Side-chain swaps in a nanobody against a plastocyanin/azurin family protein

The target is a copper-binding protein of the plastocyanin/azurin family, from Pseudomonadota.

Target sequence: MLNKSITIFIAFLLSLSASANEMANVSIKKFEFIPKEITVKKGTKIRWTNNEKRQYHNVWFEEQGVPEPDYFFPEEYFEMEFNEVGTFPYRCGPHPKMTGVVIVTD

Starting nanobody sequence: QVQLQESGGGLVQPGGSLRLSCAASGSTSGIDVMGWYRQDPGKGRELVALIKKNGKAQYAGSVKGRFTISRDNAKNTVYLEMSSLKPEDTAVYYCNARPLDYTPDDDDFWGQGTQVTVSS

Here is the predicted structure of the unmutated complex.
Amino acid sequence: MLNKSITIFIAFLLSLSASANEMANVSIKKFEFIPKEITVKKGTKIRWTNNEKRQYHNVWFEEQGVPEPDYFFPEEYFEMEFNEVGTFPYRCGPHPKMTGVVIVTD
Amino acid sequence: QVQLQESGGGLVQPGGSLRLSCAASGSTSGIDVMGWYRQDPGKGRELVALIKKNGKAQYAGSVKGRFTISRDNAKNTVYLEMSSLKPEDTAVYYCNARPLDYTPDDDDFWGQGTQVTVSS
């Protein structure tokens, strides 16, 4: 099985820190991000895994001015490291009602 | 209501090429993404390639570099050019279309399927 990782280091806009990372997971199934809201500590890497049978998705932090990322297919994942404290809403690009939030704390 | 008509399947030897076409008709103005899926007997449908109205394409890893998806928005037609075909590419290939605001309660639009067989 080929691993198709898409890693975006959004938090590295202000920081070069690559400290040891905790891993958190969001499952995508039935057009939902599960959990819809996730709270993580600064430095956590989050993996979104596409657990659909046929549907493609992405994780788009549109309010942060990030260009819409490529889709990932069933059995693929998208990863991002969060190095800034804050609240980061996101959505699937093709599915605007499919929304989630990452809350980053110290 | 959208109808999808597929063509171009057939029997080909390993290493050969085929070109699939899928023409969309009906209420097509709301369609943003079109794509191709394939299905082996006893398995679910597997996404092969998709293309947005703006022409941006994405591919499954198993076909990247061998298959090319394209679309002609004026004709509401999507194409799949398949090269370097392998026996594992044998499947029924289905065209799919989805509206921009697709939800899990909405039905996809599917073609009837076209058989591709790669065999010596």
């Amino acid at each position: 099985m080929l691993n198709k990782s898409i890693t975006i280091f959004i938090a590295f806009l202000l920081s070069l820190s690559a400290s040891a990372n905790e891993m958190a997971n969001v499952s995508i199934k039935k057009f939902e991000f599960i959990p819809k809201e996730i709270t993580v500590k600064k430095g956590t890497k989050i993996r979104w895994t596409n657990n659909e049978k046929r549907q493609y998705h992405n994780v788009w932090f549109e309010e942060q001015g990030v260009p819409e990322p490529d889709y990932f297919f069933p059995e693929e994942y998208f990863e991002m490291e969060f190095n800034e404290v804050g609240t980061f809403p996101y959505r699937c690009g093709p599915h605007p009602k499919m929304t989630g939030v990452v809350i980053v704390t110290d | 209501q959208v109808q999808l008509q597929e063509s171009g399947g057939g029997l080909v030897q390993p290493g050969g090429s085929l070109r699939l076409s899928c023409a969309a008709s009906g209420s097509t103005s709301g369609i943003d993404v079109m794509g191709w899926y394939r299905q082996d007997p006893g398995k679910g449908r597997e996404l092969v390639a998709l293309i947005k109205k703006n022409g941006k394409a994405q591919y499954a890893g198993s076909v990247k570099g061998r298959f090319t998806i394209s679309r002609d928005n004026a004709k509401n037609t999507v194409y799949l050019e398949m090269s370097s075909l392998k026996p594992e590419d044998t499947a029924v290939y289905y065209c799919n279309a989805r509206p921009l605001d697709y939800t899990p309660d909405d039905d996809d639009f599917w073609g009837q399927g076209t058989q591709v067989t790669v065999s010596s």

The site lies in the target's loops and includes Phe31, the stretch from Lys53 to Tyr56, Asp70, Tyr71, Phe73, and the stretch from Pro94 to Lys97. Residues are numbered sequentially along each chain, without an antibody numbering scheme. All structures and binding outcomes described here come from computational prediction rather than measurement. Every swap is in the nanobody, and each mutant is built from and compared with the baseline, the best design up to that point.

1. The first mutant combines Leu100Lys and Asp101Asn in CDR3, where the original residues graze the target's Pro94 and Pro96, respectively. Predicted binding is essentially unchanged. Lys100 remains marginal and Asn101 makes no lasting contact, suggesting that neither position contributes much in this design. The starting sequence remains the baseline.

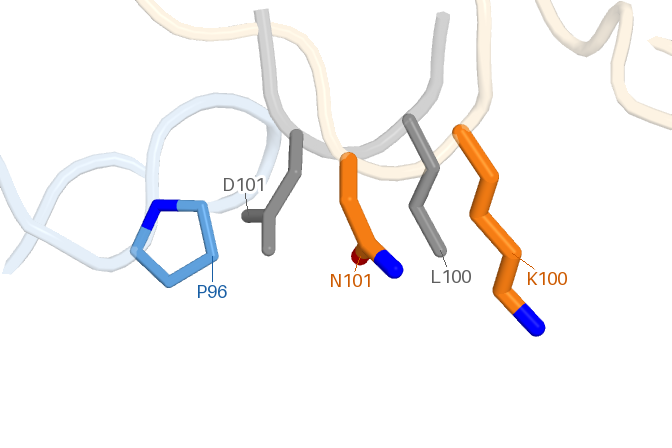
Asp101Asn and Leu100Lys with the target's Pro96; in close-ups, old side chains are gray, new ones orange and target residues blue. Each close-up shows one of several predicted models, with close polar atoms joined by dashes; only those that persist from model to model count as bonds in the text.

2. Pro104Phe replaces a CDR3 proline that rests against the target's Phe31. The modelled interaction is about as strong as before. Despite its size, the phenyl ring only brushes Phe31, so the extra bulk seems to add nothing, and the proline stays.

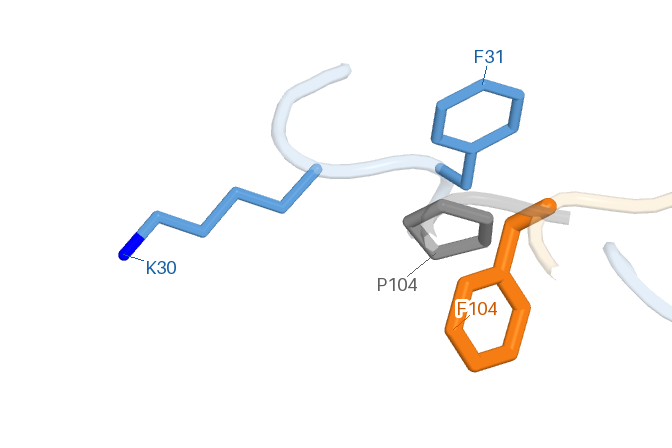
Pro104Phe with the target's Lys30 and Phe31.

3. Tyr59Leu in CDR2 accompanies Arg98Asn in CDR3. Tyr59 skims the target's Phe73, while Arg98 hydrogen-bonds to the target's Gln55 but lies near its positively charged Arg54. Predicted binding is improved, and both swaps enter the baseline. Leu59 stays peripheral, Asn98 hydrogen-bonds to the target's Tyr56, and the binder's Lys52 loses its hydrogen bond to Tyr71. Relief of charge repulsion is a plausible cause, although the two swaps are not separated.

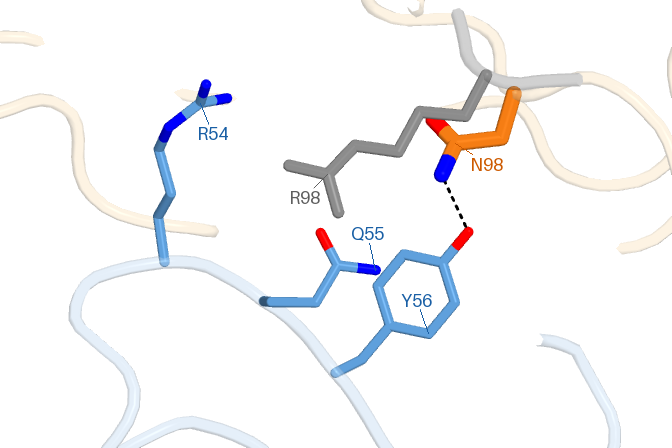
Arg98Asn with the target's Arg54, Gln55 and Tyr56.

4. Gln58Arg alters a CDR2 residue that lies against the target's Asp70, Tyr71 and Phe73 and hydrogen-bonds to the Tyr71 backbone. The modelled interaction gets weaker, so Gln58 is retained. Arginine keeps the hydrogen bond and the Phe73 contact and forms a salt bridge with the target's Glu76. That apparently fails to repay the lost packing against Asp70 and Tyr71.

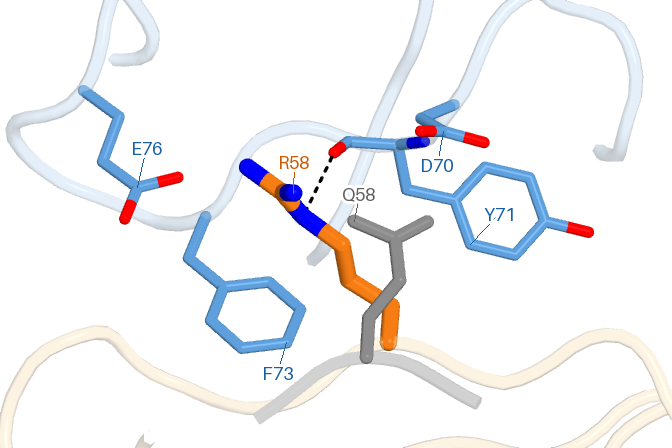
Gln58Arg with the target's Asp70, Tyr71, Phe73 and Glu76.

5. Leu50Pro and Leu59Ser are made together in CDR2. Leu50 nestles against the target's Tyr56, Tyr71 and Phe73, whereas Leu59 only skirts Phe73. Predicted binding is reduced, and the pair is dropped. Ser59 remains marginal and Pro50 misses Phe73. The nanobody also shifts, breaking contacts from its Gln58, Asn98 and Asp101. Proline may distort the strand, though the serine could contribute too.

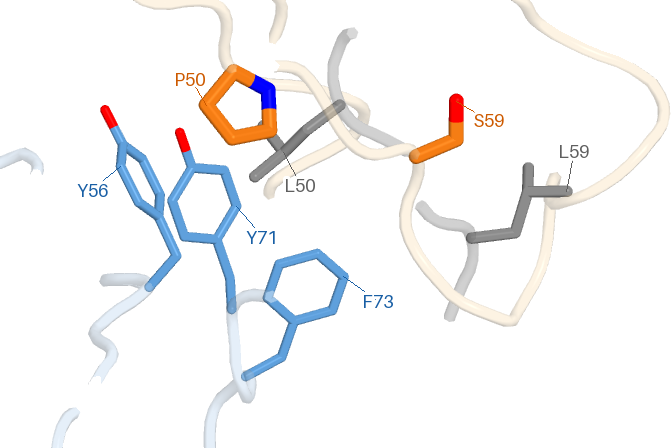
Leu50Pro and Leu59Ser with the target's Tyr56, Tyr71 and Phe73.

6. Leu50Phe puts a ring where leucine meets the target's Tyr56, Tyr71 and Phe73. The modelled interaction gets much weaker, and leucine stays. Phe50 touches the same residues, while the binder's Lys52 regains its hydrogen bond to Tyr71 and its Gln58 loses contact with Asp70. These changes hardly explain so large a loss, but the ring may be too bulky for the space.

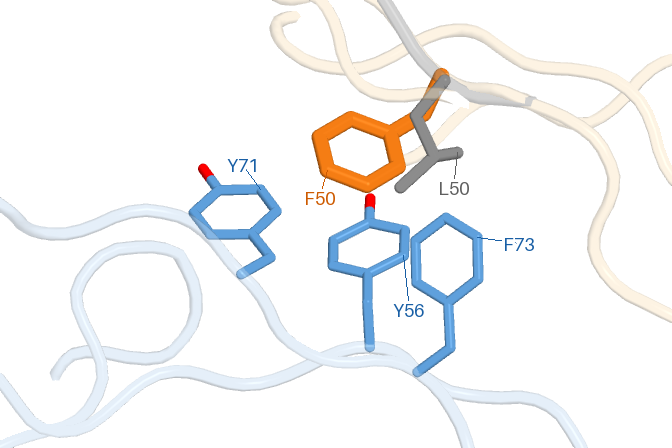
Leu50Phe with the target's Tyr56, Tyr71 and Phe73.

7. Tyr102Ala removes a CDR3 ring that sits against the target's Phe31 and His95. Predicted binding is reduced, leaving the baseline as it was. Alanine scarcely reaches either residue, which suggests that the aromatic packing matters.

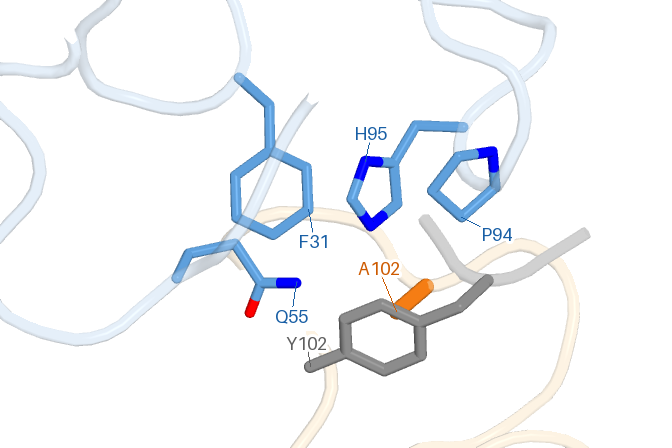
Tyr102Ala with the target's Phe31, Gln55, Pro94 and His95.

8. Lys56Tyr in CDR2 is paired with Asp101Trp in CDR3. Lys56 forms a salt bridge with the target's Asp70, and Asp101 in this baseline leans on the target's Pro96. The modelled interaction weakens, and neither swap is kept. The new tyrosine hydrogen-bonds to Asp70 and contacts Tyr71, Trp101 still meets Pro96, and the binder's Gln58 parts from Asp70. Either the lost charge pair or the added bulk could be responsible.

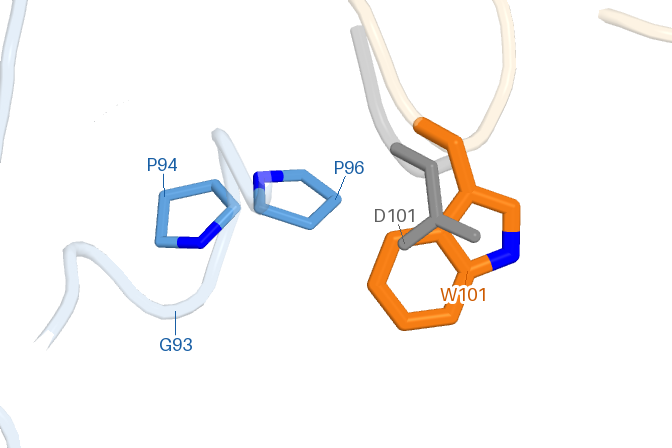
Asp101Trp with the target's Gly93, Pro94 and Pro96.

9. Tyr102Val again replaces the ring that contacts the target's Phe31 and His95. Predicted binding is reduced, so tyrosine remains. Valine makes only glancing contact with those residues and Pro94; a short hydrophobic side chain seems unable to cover the same surface.

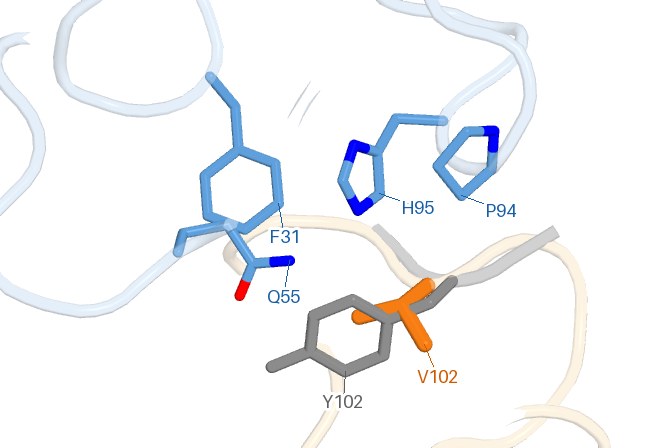
Tyr102Val with the target's Phe31, Gln55, Pro94 and His95.

10. Leu50Ile and Leu59Ile change the leucine among the target's Tyr56, Tyr71 and Phe73 and the one at the edge of Phe73. Predicted binding is effectively unchanged, and the baseline stands. Both isoleucines reproduce the earlier contacts, consistent with position 50 accepting an aliphatic side chain of this size.

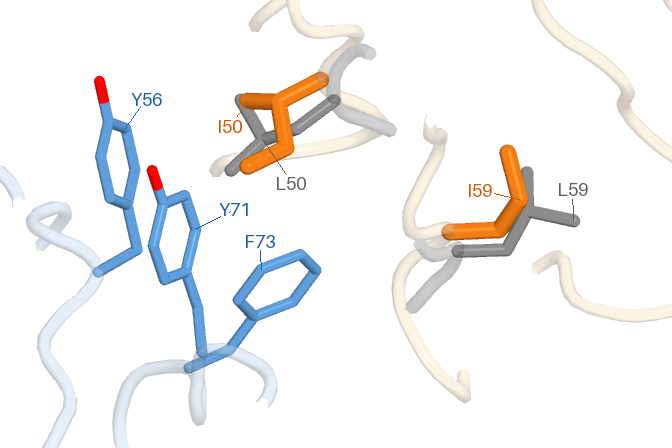
Leu50Ile and Leu59Ile with the target's Tyr56, Tyr71 and Phe73.

11. Leu59Pro comes with Asn98Arg. Leu59 lightly contacts the target's Phe73, and Asn98 hydrogen-bonds to its Tyr56. The modelled interaction gets weaker, and both swaps are discarded. Pro59 stays peripheral; Arg98 bonds to Gln55 and contacts Tyr56, but again lies near the target's Arg54. The binder's Gly61 gains a backbone hydrogen bond to Glu76, while its Asp101 and Trp110 lose their packing against Pro96 and Arg54. Renewed repulsion is a likely factor, although proline may share the blame.

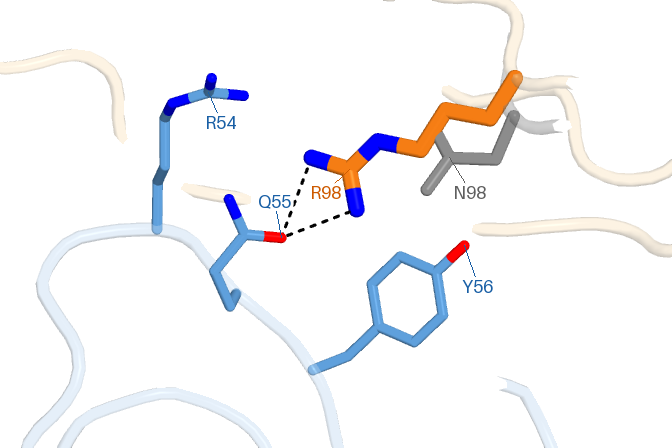
Asn98Arg with the target's Arg54, Gln55 and Tyr56.

12. Gln58Tyr and Pro104Gly alter the glutamine lying against the target's Asp70, Tyr71 and Phe73 and the proline beside its Phe31. Predicted binding is sharply reduced, and the mutant is set aside. The complex is too uncertain for contacts to be assigned. Crowding at position 58 or a looser CDR3 might account for the loss.

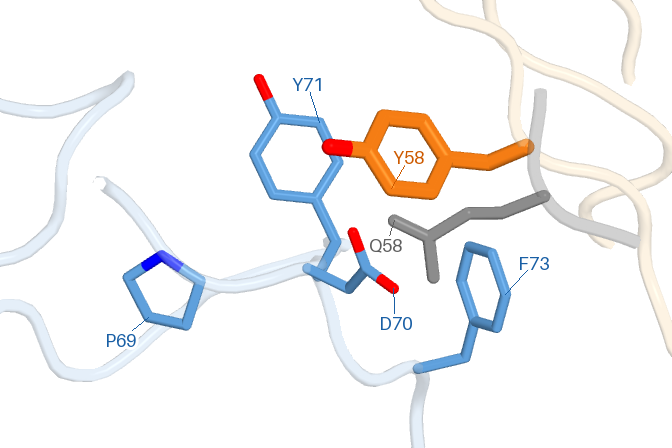
Gln58Tyr with the target's Pro69, Asp70, Tyr71 and Phe73.

13. Lys52Trp in CDR2 is combined with Asp108Asn in CDR3. Lys52 forms a salt bridge with the target's Glu68 and lies against its Tyr71, while Asp108 pairs with the target's Arg54. The modelled interaction becomes far weaker, so both original residues stay. No reliable arrangement emerges; the lost charge pairing and the size of tryptophan are both possible causes.

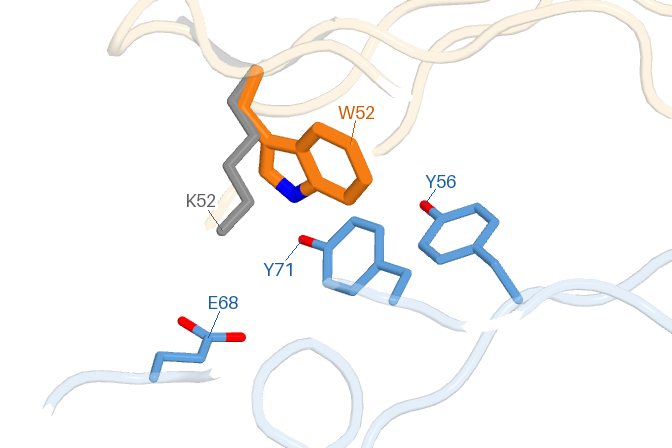
Lys52Trp, laid onto the earlier design's pose, with the target's Tyr56, Glu68 and Tyr71.

14. Asn98Glu replaces the amide that hydrogen-bonds to the target's Tyr56. Predicted binding is greatly improved, and this mutant becomes the baseline. Glu98 hydrogen-bonds to the target's Gln55, Tyr56 and His95 and also lies against Tyr56, although the binder's Tyr37 loses its bond to the Arg54 backbone. The longer side chain probably brings these polar partners within reach, and its negative charge should suit the neighbourhood of Arg54.

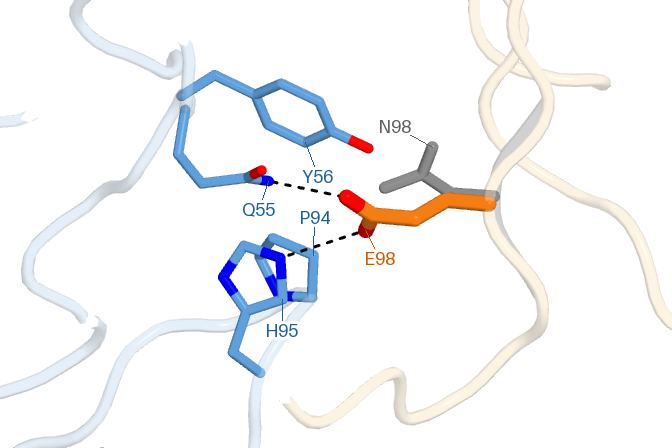
Asn98Glu with the target's Gln55, Tyr56, Pro94 and His95.

15. Leu50Ser and Tyr102Asn put small polar residues in place of the leucine against the target's Tyr56, Tyr71 and Phe73 and the tyrosine against its Phe31 and His95. The modelled interaction gets much weaker, and neither is carried forward. The nanobody cannot be placed with confidence, plausibly because it loses packing against both aromatic patches at once.

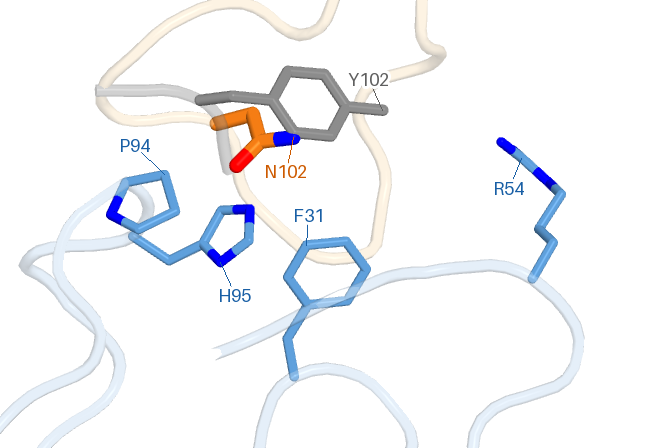
Tyr102Asn with the target's Phe31, Arg54, Pro94 and His95.

16. Asp32Asn in CDR1 is joined by Leu59Tyr, which restores the starting residue. Asp32 has no consistent partner, and Leu59 grazes the target's Phe73. Predicted binding is improved, and both swaps join the baseline. Asn32 just reaches the target's Pro94, Tyr59 remains marginal, and the binder's Lys52 loses its salt bridge with Glu68. These contacts do not explain the gain, and neither swap can be credited alone.

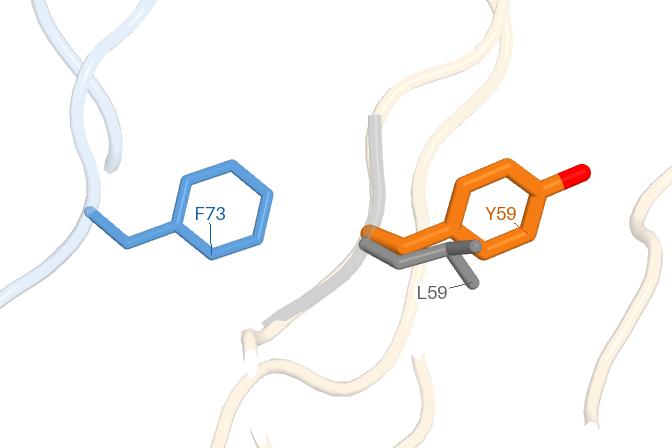
Leu59Tyr with the target's Phe73.

17. Asp101Asn, now on its own, neutralises the residue resting on the target's Pro96. The modelled interaction is much the same, and aspartate is retained. Asparagine keeps the contact, so charge appears unimportant here.

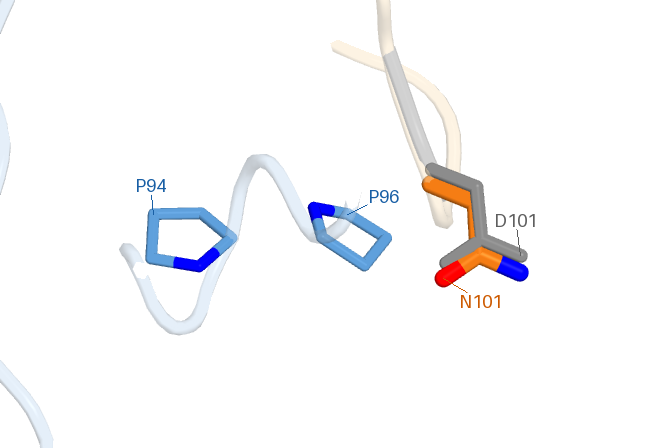
Asp101Asn with the target's Pro94 and Pro96.

18. Tyr102Trp enlarges the ring that meets the target's Phe31 and His95. Predicted binding is reduced, and tyrosine is kept. Tryptophan holds Phe31 but loses His95, and the binder's Glu98 no longer lies closely against the target's Tyr56. Taken with alanine and valine, this suggests that the site selects for shape as well as size.

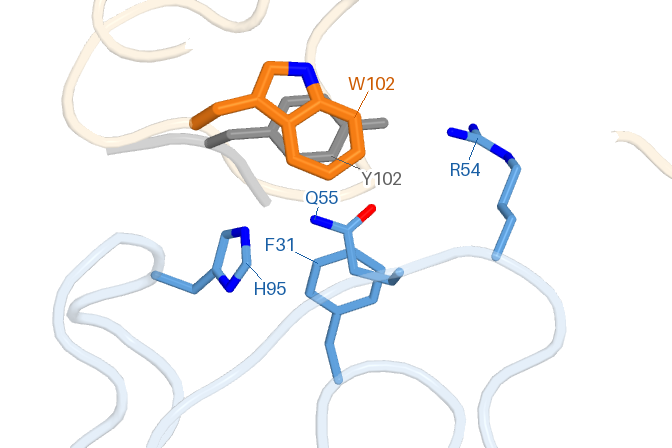
Tyr102Trp with the target's Phe31, Arg54, Gln55 and His95.

The best design overall is mutant 16, which differs from the start by Asp32Asn and Arg98Glu. Its predicted binding is greatly improved over the starting nanobody, and its interface is modelled with confidence.

Final nanobody sequence: QVQLQESGGGLVQPGGSLRLSCAASGSTSGINVMGWYRQDPGKGRELVALIKKNGKAQYAGSVKGRFTISRDNAKNTVYLEMSSLKPEDTAVYYCNAEPLDYTPDDDDFWGQGTQVTVSS

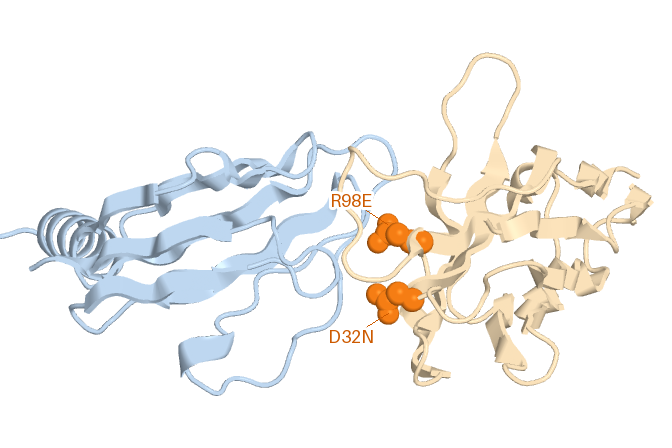
The whole final complex, with the target pale blue, the binder pale orange and side chains that differ from the start as orange spheres.

The predictions favor a binder that covers both aromatic patches and places an acidic side chain between them. Glutamate at binder position 98, bonded to the target's Gln55, Tyr56 and His95, gives the clearest predicted gain. Position 50 suits leucine or isoleucine against the target's Tyr56, Tyr71 and Phe73, with glutamine at 58 alongside, and position 102 suits tyrosine against the target's Phe31 and His95. The binder's Asp108 pairs with Arg54 and seems worth preserving, as does its Lys52 against Tyr71, though these are only changed together. The binder's Val33, Tyr37, Leu47, Ala60 and Trp110 add packing but are never varied. Positions 100, 101 and 104 tolerate some swaps without predicted benefit.

The models argue against phenylalanine at binder position 50, arginine at 58, and either shrinking or enlarging the tyrosine at 102. Paired swaps also cast doubt on proline or serine at 50 and on a positive charge at 98, next to the target's Arg54.